# Side-chain swaps in an antibody Fv against ferredoxin:thioredoxin reductase

The target was ferredoxin:thioredoxin reductase from Spirochaetota, possibly a single domain of the enzyme. The site combined a helical face with neighbouring loops, offering both hydrophobic and charged side chains.

Target sequence: MTDRTEEQTNQFIRKVAEKRGWVPNPDAAFVESLAEGLTVNVNRYGYYLCPCRDGEGNRSDDTDIVCPCAYAAQDIREYGQCFCGLFLSPEKGRDNPEVAQIPERRYRQS

Starting Fv: VH: EVQLQQSGTVLARPGASVKMSCEASGYTSTFSHMHWVKQRPGQGLEWIGAILPLIGITSYIQKFKGKAKLTAVTSTTSVYMELSSLTNEDSAVYYCTLVQQKDIEIYWGQGTLVTVSA VL: EIVLTQSPVTLSVTPGDSVSLSCRASRDVRNLFHWFQQTSHESPRLLIKYISQLESGIPSRFSGSGSGTDFTLSINSVETEDFGMYFCQQMRQRRSTFGGGTKLEIK

Predicted complex (target, then binder):
Amino acid sequence: MTDRTEEQTNQFIRKVAEKRGWVPNPDAAFVESLAEGLTVNVNRYGYYLCPCRDGEGNRSDDTDIVCPCAYAAQDIREYGQCFCGLFLSPEKGRDNPEVAQIPERRYRQS
Amino acid sequence: EVQLQQSGTVLARPGASVKMSCEASGYTSTFSHMHWVKQRPGQGLEWIGAILPLIGITSYIQKFKGKAKLTAVTSTTSVYMELSSLTNEDSAVYYCTLVQQKDIEIYWGQGTLVTVSA
Amino acid sequence: EIVLTQSPVTLSVTPGDSVSLSCRASRDVRNLFHWFQQTSHESPRLLIKYISQLESGIPSRFSGSGSGTDFTLSINSVETEDFGMYFCQQMRQRRSTFGGGTKLEIK
Repeated sequence: MTDRTEEQTNQFIRKVAEKRGWVPNPDAAFVESLAEGLTVNVNRYGYYLCPCRDGEGNRSDDTDIVCPCAYAAQDIREYGQCFCGLFLSPEKGRDNPEVAQIPERRYRQS
Repeated sequence: EVQLQQSGTVLARPGASVKMSCEASGYTSTFSHMHWVKQRPGQGLEWIGAILPLIGITSYIQKFKGKAKLTAVTSTTSVYMELSSLTNEDSAVYYCTLVQQKDIEIYWGQGTLVTVSA
Repeated sequence: EIVLTQSPVTLSVTPGDSVSLSCRASRDVRNLFHWFQQTSHESPRLLIKYISQLESGIPSRFSGSGSGTDFTLSINSVETEDFGMYFCQQMRQRRSTFGGGTKLEIK
């Protein structure tokens, strides 16, 4: 059994932020907690299932909430943060990094 | 050693609300959900919902949406459940549970008895 | 929702008998499947995790087996303290579910 480590998850988080033009939440303890949750999920399910949402436990039904979730870009544009608060816009990271709950974009009817 | 301490027995009237608490101590995981489970006398276990205290995000099984409300104090491991519009069907023992994910460890509180009677 | 169906509902035995309790899941739950014991009016306690791993302090007369959707709890030579309720639980999802339980009672 070759489990992913929290260090590997931290590398994943940094790579996602760099690729997408986001920054990780500057609160290191907050990121450590989410990284623990992501690490548990990748070892349990085989993919980085969002730790803040309840998935179906299979990749085909969870595709939209594999980190970074399908909603992150729009949430970051609108609120400065993704749903879990793991990724912030660079502006929010510098100016007002405190995160809060934001409306769930998954299943939004419009 | 992980311990879950729940608040005491509640006697309530139909239509009222009750708020109960669960406080966890002694665990080492930094990422945990607190879960709530209902057990009516002589019956099985029914999962209600969970809260992630880190940011306050909740999930509920459909039956309990609008019936149960979970809240947390973000700087501690104290979690609360409020049950509203009580009926006799809400009379039960309510457990909080904590799952430490690394090496799966599952802890149960002692339960909170809620009795709803006219 | 993943439904767990336990059978039998009640199992009446004499101390010293060997028994098997069944739990079937409506979907594959991988190895994220656990057994709990609840004796008297106390909180349930974890008996077996990951299908077959005995929790610390649990007697070796208990064993678990199965895979995917069909799971079995076995008790070799039931003792008087074993009478009570047994529940299965899947944890493939956070919104986990429990089986309806099997009551193990003295014949």

All structures and outcomes here were computed rather than measured, with changes in binding reflecting how favourably each variant's predicted interface was rated.

Heavy- and light-chain residues carry the prefixes H: and L:, and unprefixed residues belong to the target. Numbering runs sequentially along each chain. Each step made one swap in the incumbent, the best design up to that point.

## Step 1: L:p.Arg95Ile

In CDR-L3, L:Arg95 formed salt bridges with Asp54 and Glu56, and also lay against Asp54 and hydrogen-bonded to it through its backbone. With isoleucine there, predicted binding was weaker.

L:Ile95 only grazed Asp54. The neighbouring L:Arg94 picked up a salt bridge to that residue, but this apparently could not make up for placing a hydrocarbon side chain beside an acidic loop.

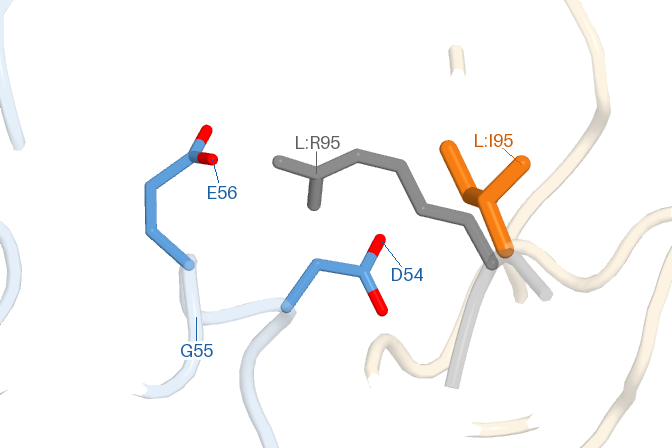
L:p.Arg95Ile beside Asp54, Gly55 and Glu56, with the old side chain gray, the new one orange and target residues blue. Throughout, dashed lines are the polar contacts of just the one model drawn; the text counts only contacts that most of the models share.

## Step 2: H:p.Leu54Phe

H:Leu54 in CDR-H2 rested against Phe30, Ser33 and Leu34 on the target's helical face. The swap to phenylalanine underperformed in silico.

The ring kept only the Phe30 contact, and H:Phe31 came away from Glu36, Gly37 and Pro51. A larger, flatter side chain probably fitted this patch poorly and disturbed the seating of CDR-H1.

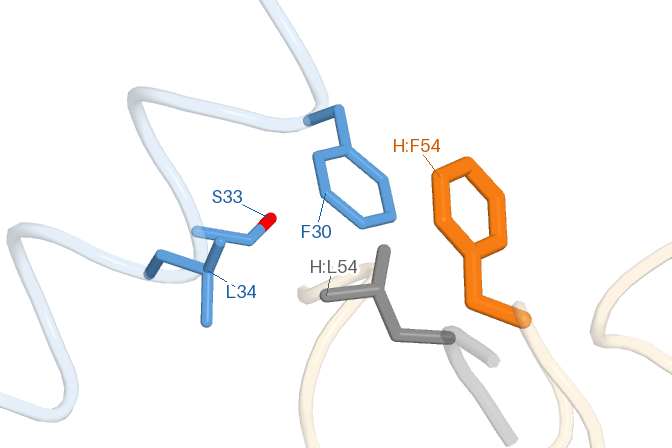
H:p.Leu54Phe with Phe30, Ser33 and Leu34.

## Step 3: L:p.Arg95Phe

Phenylalanine next replaced L:Arg95, the salt-bridge partner of Asp54 and Glu56. Predicted binding was much weaker.

Like isoleucine, the ring hardly reached Asp54, and L:Arg94 again formed a bridge in its stead. Lost charge pairing is the likely common cause, although the contacts do not show why phenylalanine cost more.

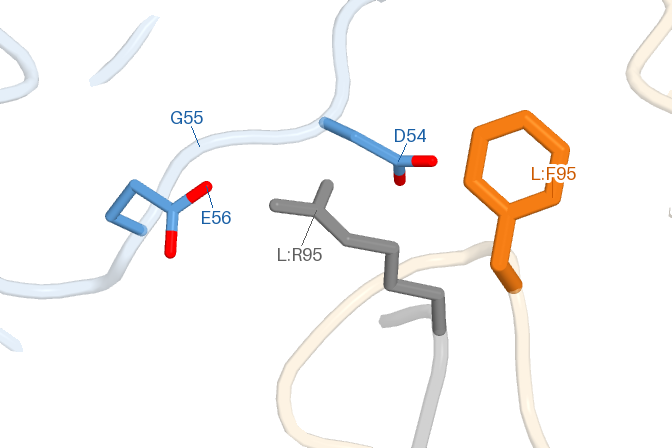
L:p.Arg95Phe with Asp54, Gly55 and Glu56.

## Step 4: L:p.Arg94Thr

L:Arg94, also in CDR-L3, hydrogen-bonded to the backbone of Pro51 and Arg53, while touching Asp54 and binding it through its own main chain. The threonine variant outperformed the starting design in silico and became the incumbent.

L:Thr94 gave up the bonds to Pro51 and Arg53 but kept the Asp54 contacts. Over in CDR-H2, H:Ile55 gained a backbone hydrogen bond to the target's Gln101, and H:Ile57 came to rest against the same residue. The shorter side chain may have let the Fv settle more comfortably.

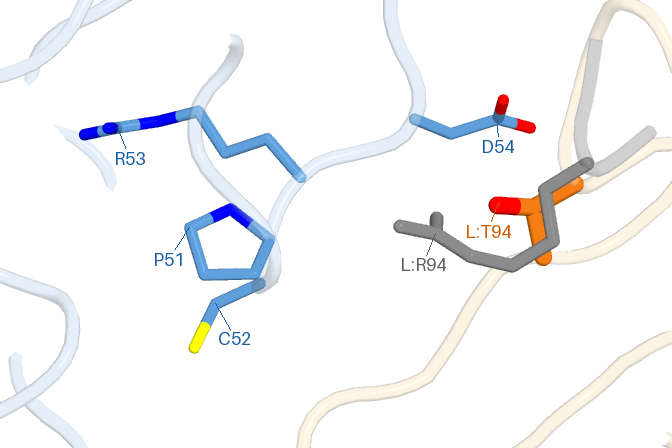
L:p.Arg94Thr with Pro51, Cys52, Arg53 and Asp54.

## Step 5: H:p.Thr30Ser

In CDR-H1, H:Thr30 leaned on Ser33, made backbone hydrogen bonds to Ser33 and Glu36, and bonded to Glu36 through its side chain. Serine left predicted binding essentially unchanged, so threonine stayed.

H:Ser30 retained only a glancing contact with Glu36, so the contacts do not explain the tolerance. A small hydroxyl-bearing residue may simply be compatible with this polar surface.

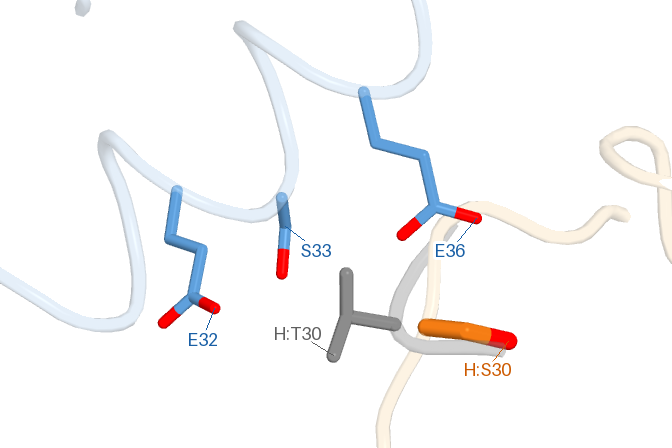
H:p.Thr30Ser with Glu32, Ser33 and Glu36.

## Step 6: H:p.Ile104Leu

H:Ile104 in CDR-H3 only brushed Arg44. Exchanging it for its isomer leucine produced a variant that underperformed by a wide margin in silico.

Leucine was just as peripheral, but H:Gln101 lost the backbone hydrogen bond it made to Arg44 in the incumbent. H:Thr30 also loosened from Ser33, and H:Ile57 from the target's Gln101. The β-branched isoleucine may have supported the loop's conformation, an indirect role.

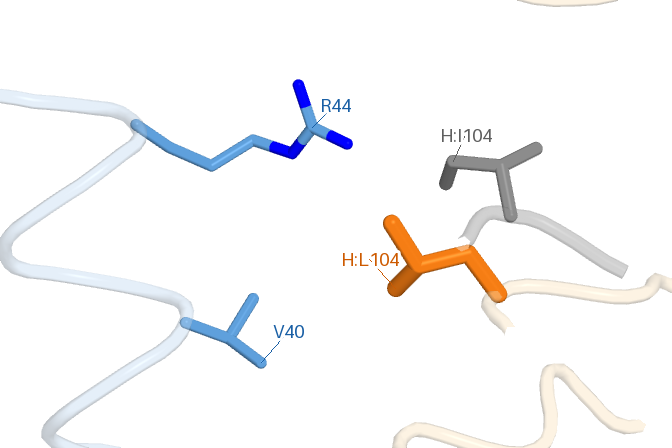
H:p.Ile104Leu with Val40 and Arg44.

## Step 7: H:p.Ile55Leu

H:Ile55 in CDR-H2 engaged the target through a backbone hydrogen bond to Gln101. Leucine in its place gave weaker predicted binding.

The new side chain reached Phe30 and Cys84, but the hydrogen bond disappeared. The added hydrophobic contact was perhaps worth less than the main-chain geometry that isoleucine allowed.

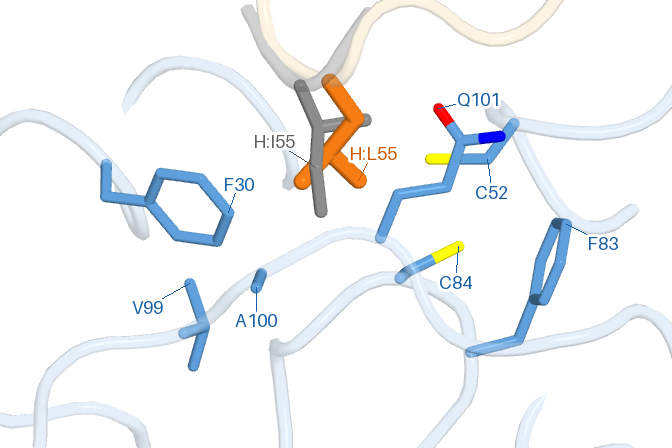
H:p.Ile55Leu with nearby residues including Phe30, Cys84 and Gln101.

## Step 8: H:p.Leu52Phe

H:Leu52, another CDR-H2 residue, sat against Cys52. The phenylalanine variant underperformed the incumbent in silico.

The ring kept Cys52 and extended to Leu34, but H:Leu54 lost Ser33 and Leu34, and H:Phe31 lost Ser33. The extra bulk seems to have gained its contact by displacing its neighbours from the helix.

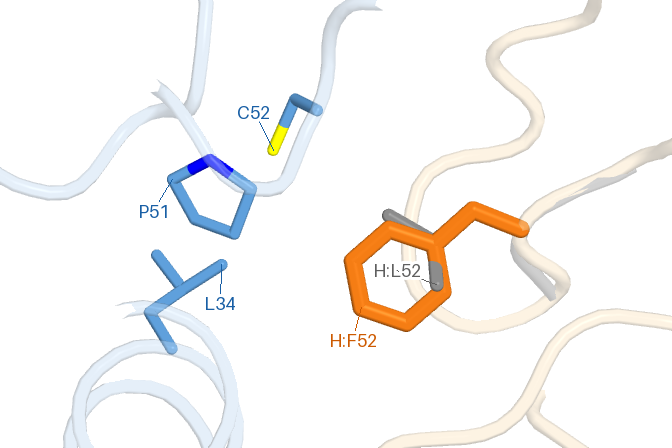
H:p.Leu52Phe with Leu34, Pro51 and Cys52.

## Step 9: H:p.Ile57Leu

Further along CDR-H2, H:Ile57 touched Cys52, Phe83 and Gln101. Predicted binding became weaker when it was changed to leucine.

H:Leu57 touched the same residues, and H:Ile55 even added a contact with Cys52. The contacts do not account for the decline, which may reflect a subtle difference in shape.

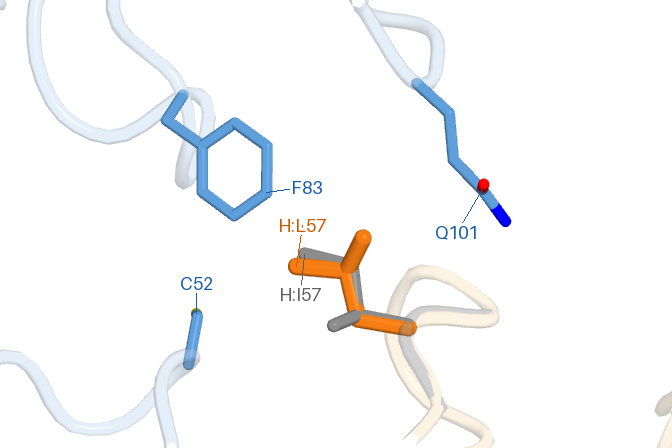
H:p.Ile57Leu with Cys52, Phe83 and Gln101.

## Step 10: H:p.Leu52Ile

Isoleucine was then tried for H:Leu52, whose partner was Cys52. The variant performed on a par with the incumbent in silico and was not carried forward.

The Cys52 contact survived. H:Phe31 gained a backbone hydrogen bond to Glu36 as H:Ser29 lost its bond there, and H:Ile57 slipped off Gln101. An aliphatic side chain of the same volume apparently filled the space equally well.

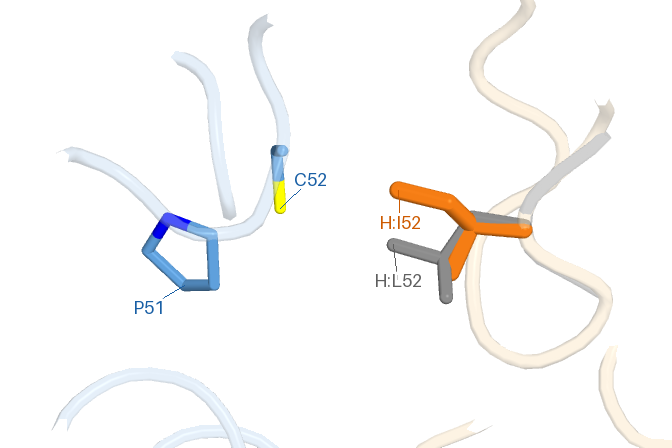
H:p.Leu52Ile with Pro51 and Cys52.

## Step 11: H:p.Ile57Gln

This swap put a polar glutamine where H:Ile57 met Cys52, Phe83 and Gln101. Predicted binding hardly moved, and isoleucine was retained.

H:Gln57 kept only Phe83, while H:Ile55 took up contact with Cys52. Since leucine had preserved more contacts and done less well, neither hydrophobicity nor extent of contact seems to govern this position.

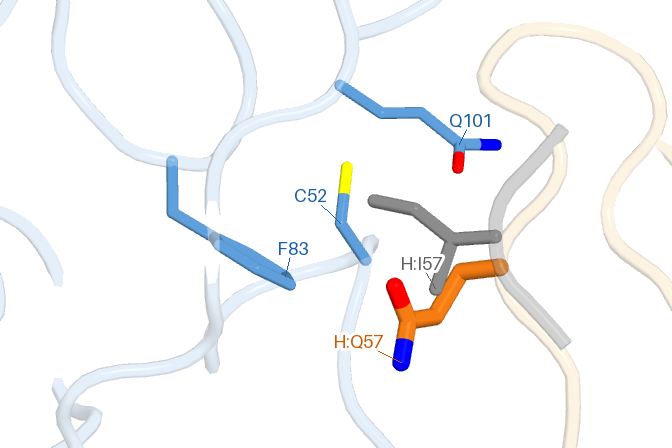
H:p.Ile57Gln with Cys52, Phe83 and Gln101.

## Step 12: H:p.Leu54Tyr

Tyrosine replaced H:Leu54 on the patch formed by Phe30, Ser33 and Leu34. The result was far weaker predicted binding.

As with phenylalanine, only the Phe30 contact remained. This time H:Ile55, H:Gly56 and H:Ile57 all lost hold of the target's Gln101, with a new contact between H:Lys102 and Glu36 offering little in return. The longer aromatic side chain probably pushed CDR-H2 out of position.

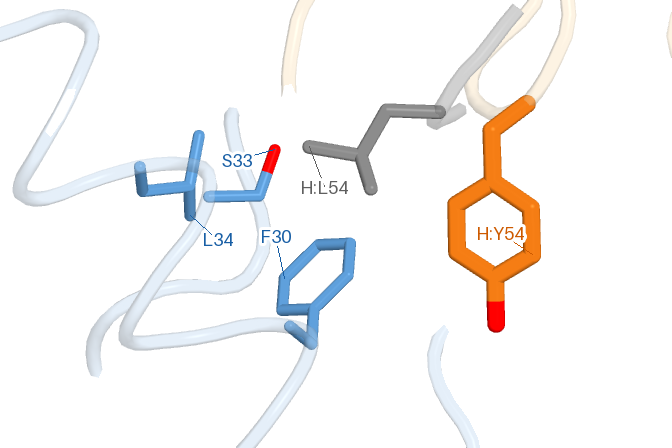
H:p.Leu54Tyr with Phe30, Ser33 and Leu34.

## Step 13: H:p.Thr30Val

H:Thr30, hydrogen-bonded to Ser33 and Glu36, was swapped for valine, which has a methyl in place of the hydroxyl. This variant underperformed heavily in silico.

H:Val30 merely skimmed both residues. H:Ser29 and H:Phe31 also lost their interactions with Glu36, and H:Leu54 lost Ser33. Given that serine was tolerated, the likeliest reading is that polarity matters beside the glutamate, even without a persistent hydrogen bond.

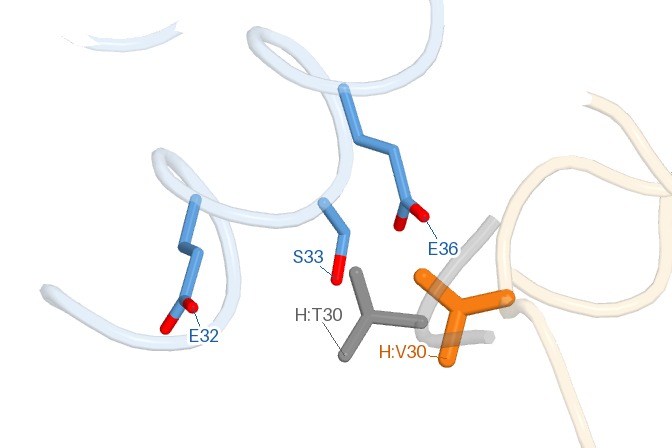
H:p.Thr30Val with Glu32, Ser33 and Glu36.

## Step 14: L:p.Leu32Tyr

In CDR-L1 of the incumbent, L:Leu32 lay against Arg44 and Tyr45. With tyrosine at this position, predicted binding was weaker.

The ring held Arg44 but not Tyr45. New hydrogen bonds joined L:Met91 to Arg44 and L:Gln93 to Gly55, yet H:Gln101 lost its backbone bond to Arg44 and H:Ile57 left the target's Gln101. The bulkier residue may have rearranged the interface around Arg44 at the heavy chain's expense.

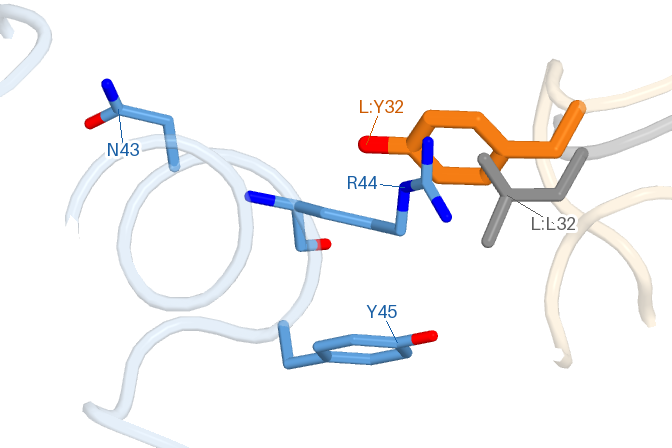
L:p.Leu32Tyr with Asn43, Arg44 and Tyr45.

## Step 15: H:p.Leu52Ala

H:Leu52, which covered Cys52, was trimmed to alanine. In silico, the variant greatly underperformed the incumbent.

H:Ala52 made no lasting contact with the target, H:Leu54 lost Leu34, and H:Ile57 lost Gln101. Together with the phenylalanine and isoleucine results, this suggests a preferred size: alanine left a gap, a ring crowded its neighbours, and leucine or isoleucine fitted.

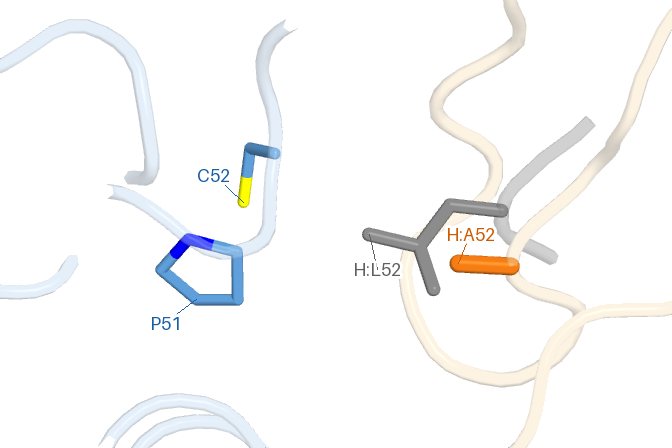
H:p.Leu52Ala with Pro51 and Cys52.

## Step 16: H:p.Gln101Glu

H:Gln101 in CDR-H3 rested on Val40 and hydrogen-bonded to Arg44 through both side chain and backbone. Glutamate made predicted binding stronger, and this variant, still carrying L:Thr94, became the incumbent.

H:Glu101 preserved the Val40 contact and the backbone bond while turning the side-chain interaction into a salt bridge. Elsewhere, H:Ile55 gained Cys84 and L:Arg95 bonded to the Gly55 backbone. The benefit most plausibly came from adding a complementary charge with almost no change in shape.

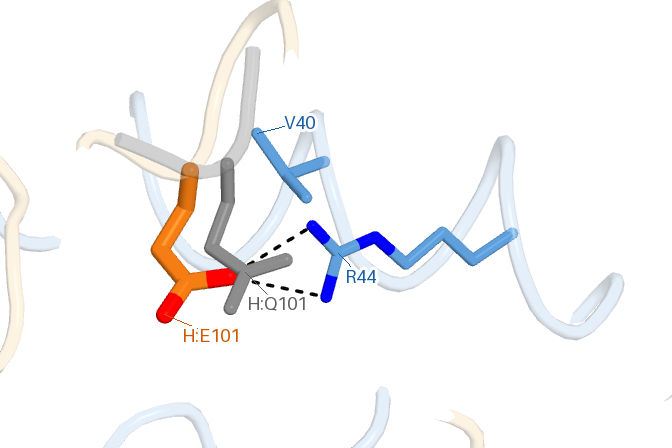
H:p.Gln101Glu with Val40 and Arg44.

## Step 17: L:p.Arg95Tyr

L:Arg95 now held the Gly55 backbone as well as Asp54 and Glu56. Swapping it for tyrosine made predicted binding markedly weaker.

L:Tyr95 lay against Asp54 and hydrogen-bonded to Glu56, and L:Thr94 gained contacts with Gly55. However, the salt bridges were gone, H:Ser59 lost its packing against Asp54, and L:Arg27 lost its bond to the Glu56 backbone. A neutral hydrogen-bond donor apparently could not stand in for the positive charge.

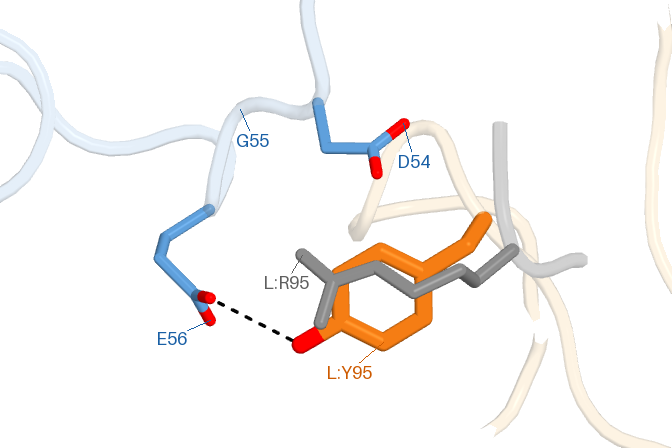
L:p.Arg95Tyr with Asp54, Gly55 and Glu56.

## The resulting design

The best design overall was H:p.Gln101Glu/L:p.Arg94Thr. Its predicted binding was much stronger than that of the starting Fv, and its interface was modelled with confidence.

Final Fv: VH: EVQLQQSGTVLARPGASVKMSCEASGYTSTFSHMHWVKQRPGQGLEWIGAILPLIGITSYIQKFKGKAKLTAVTSTTSVYMELSSLTNEDSAVYYCTLVQEKDIEIYWGQGTLVTVSA VL: EIVLTQSPVTLSVTPGDSVSLSCRASRDVRNLFHWFQQTSHESPRLLIKYISQLESGIPSRFSGSGSGTDFTLSINSVETEDFGMYFCQQMRQTRSTFGGGTKLEIK

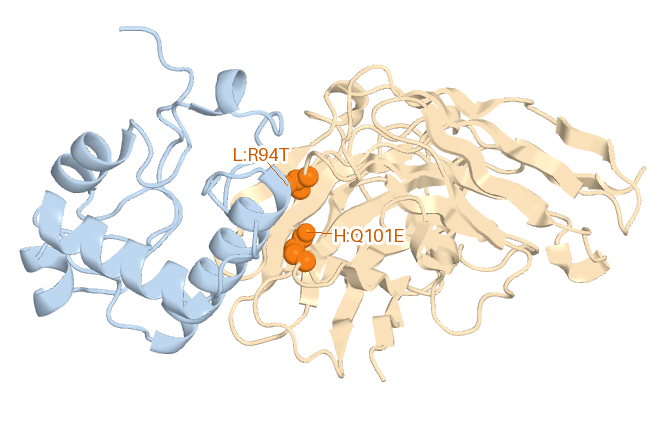
The final complex, with the target pale blue, the binder pale orange and the side chains that differ from the start as orange spheres.

## What this target wants from a binder

The predictions favour complementary charges at two places. The acidic loop of Asp54 and Glu56 was best served by arginine at L:95, where isoleucine, phenylalanine and tyrosine all weakened predicted binding. L:Arg27 also bridged to Glu56, though it was never varied. The basic Arg44 was better matched by glutamate than glutamine at H:101. Positive charge was not useful everywhere, since threonine was preferred to arginine at L:94.

Around Phe30, Leu34 and Cys52, the models favour medium-sized aliphatic side chains: leucine or isoleucine at H:52, and leucine at H:54. Leucine was also preferred at L:32, beside Arg44 and Tyr45. Aromatic rings were disfavoured at all three positions, as was shrinking H:52 to alanine. Facing Ser33 and Glu36, H:30 did best with a small hydroxyl-bearing residue, threonine or serine, and poorly with valine.

Finally, the predictions argue against treating isoleucine and leucine as interchangeable. Leucine was disfavoured at H:55, H:57 and especially H:104, even though H:57 accepted glutamine and H:104 scarcely met the target. Several swaps that added contacts still weakened predicted binding, so each is best judged by what it does to the whole interface.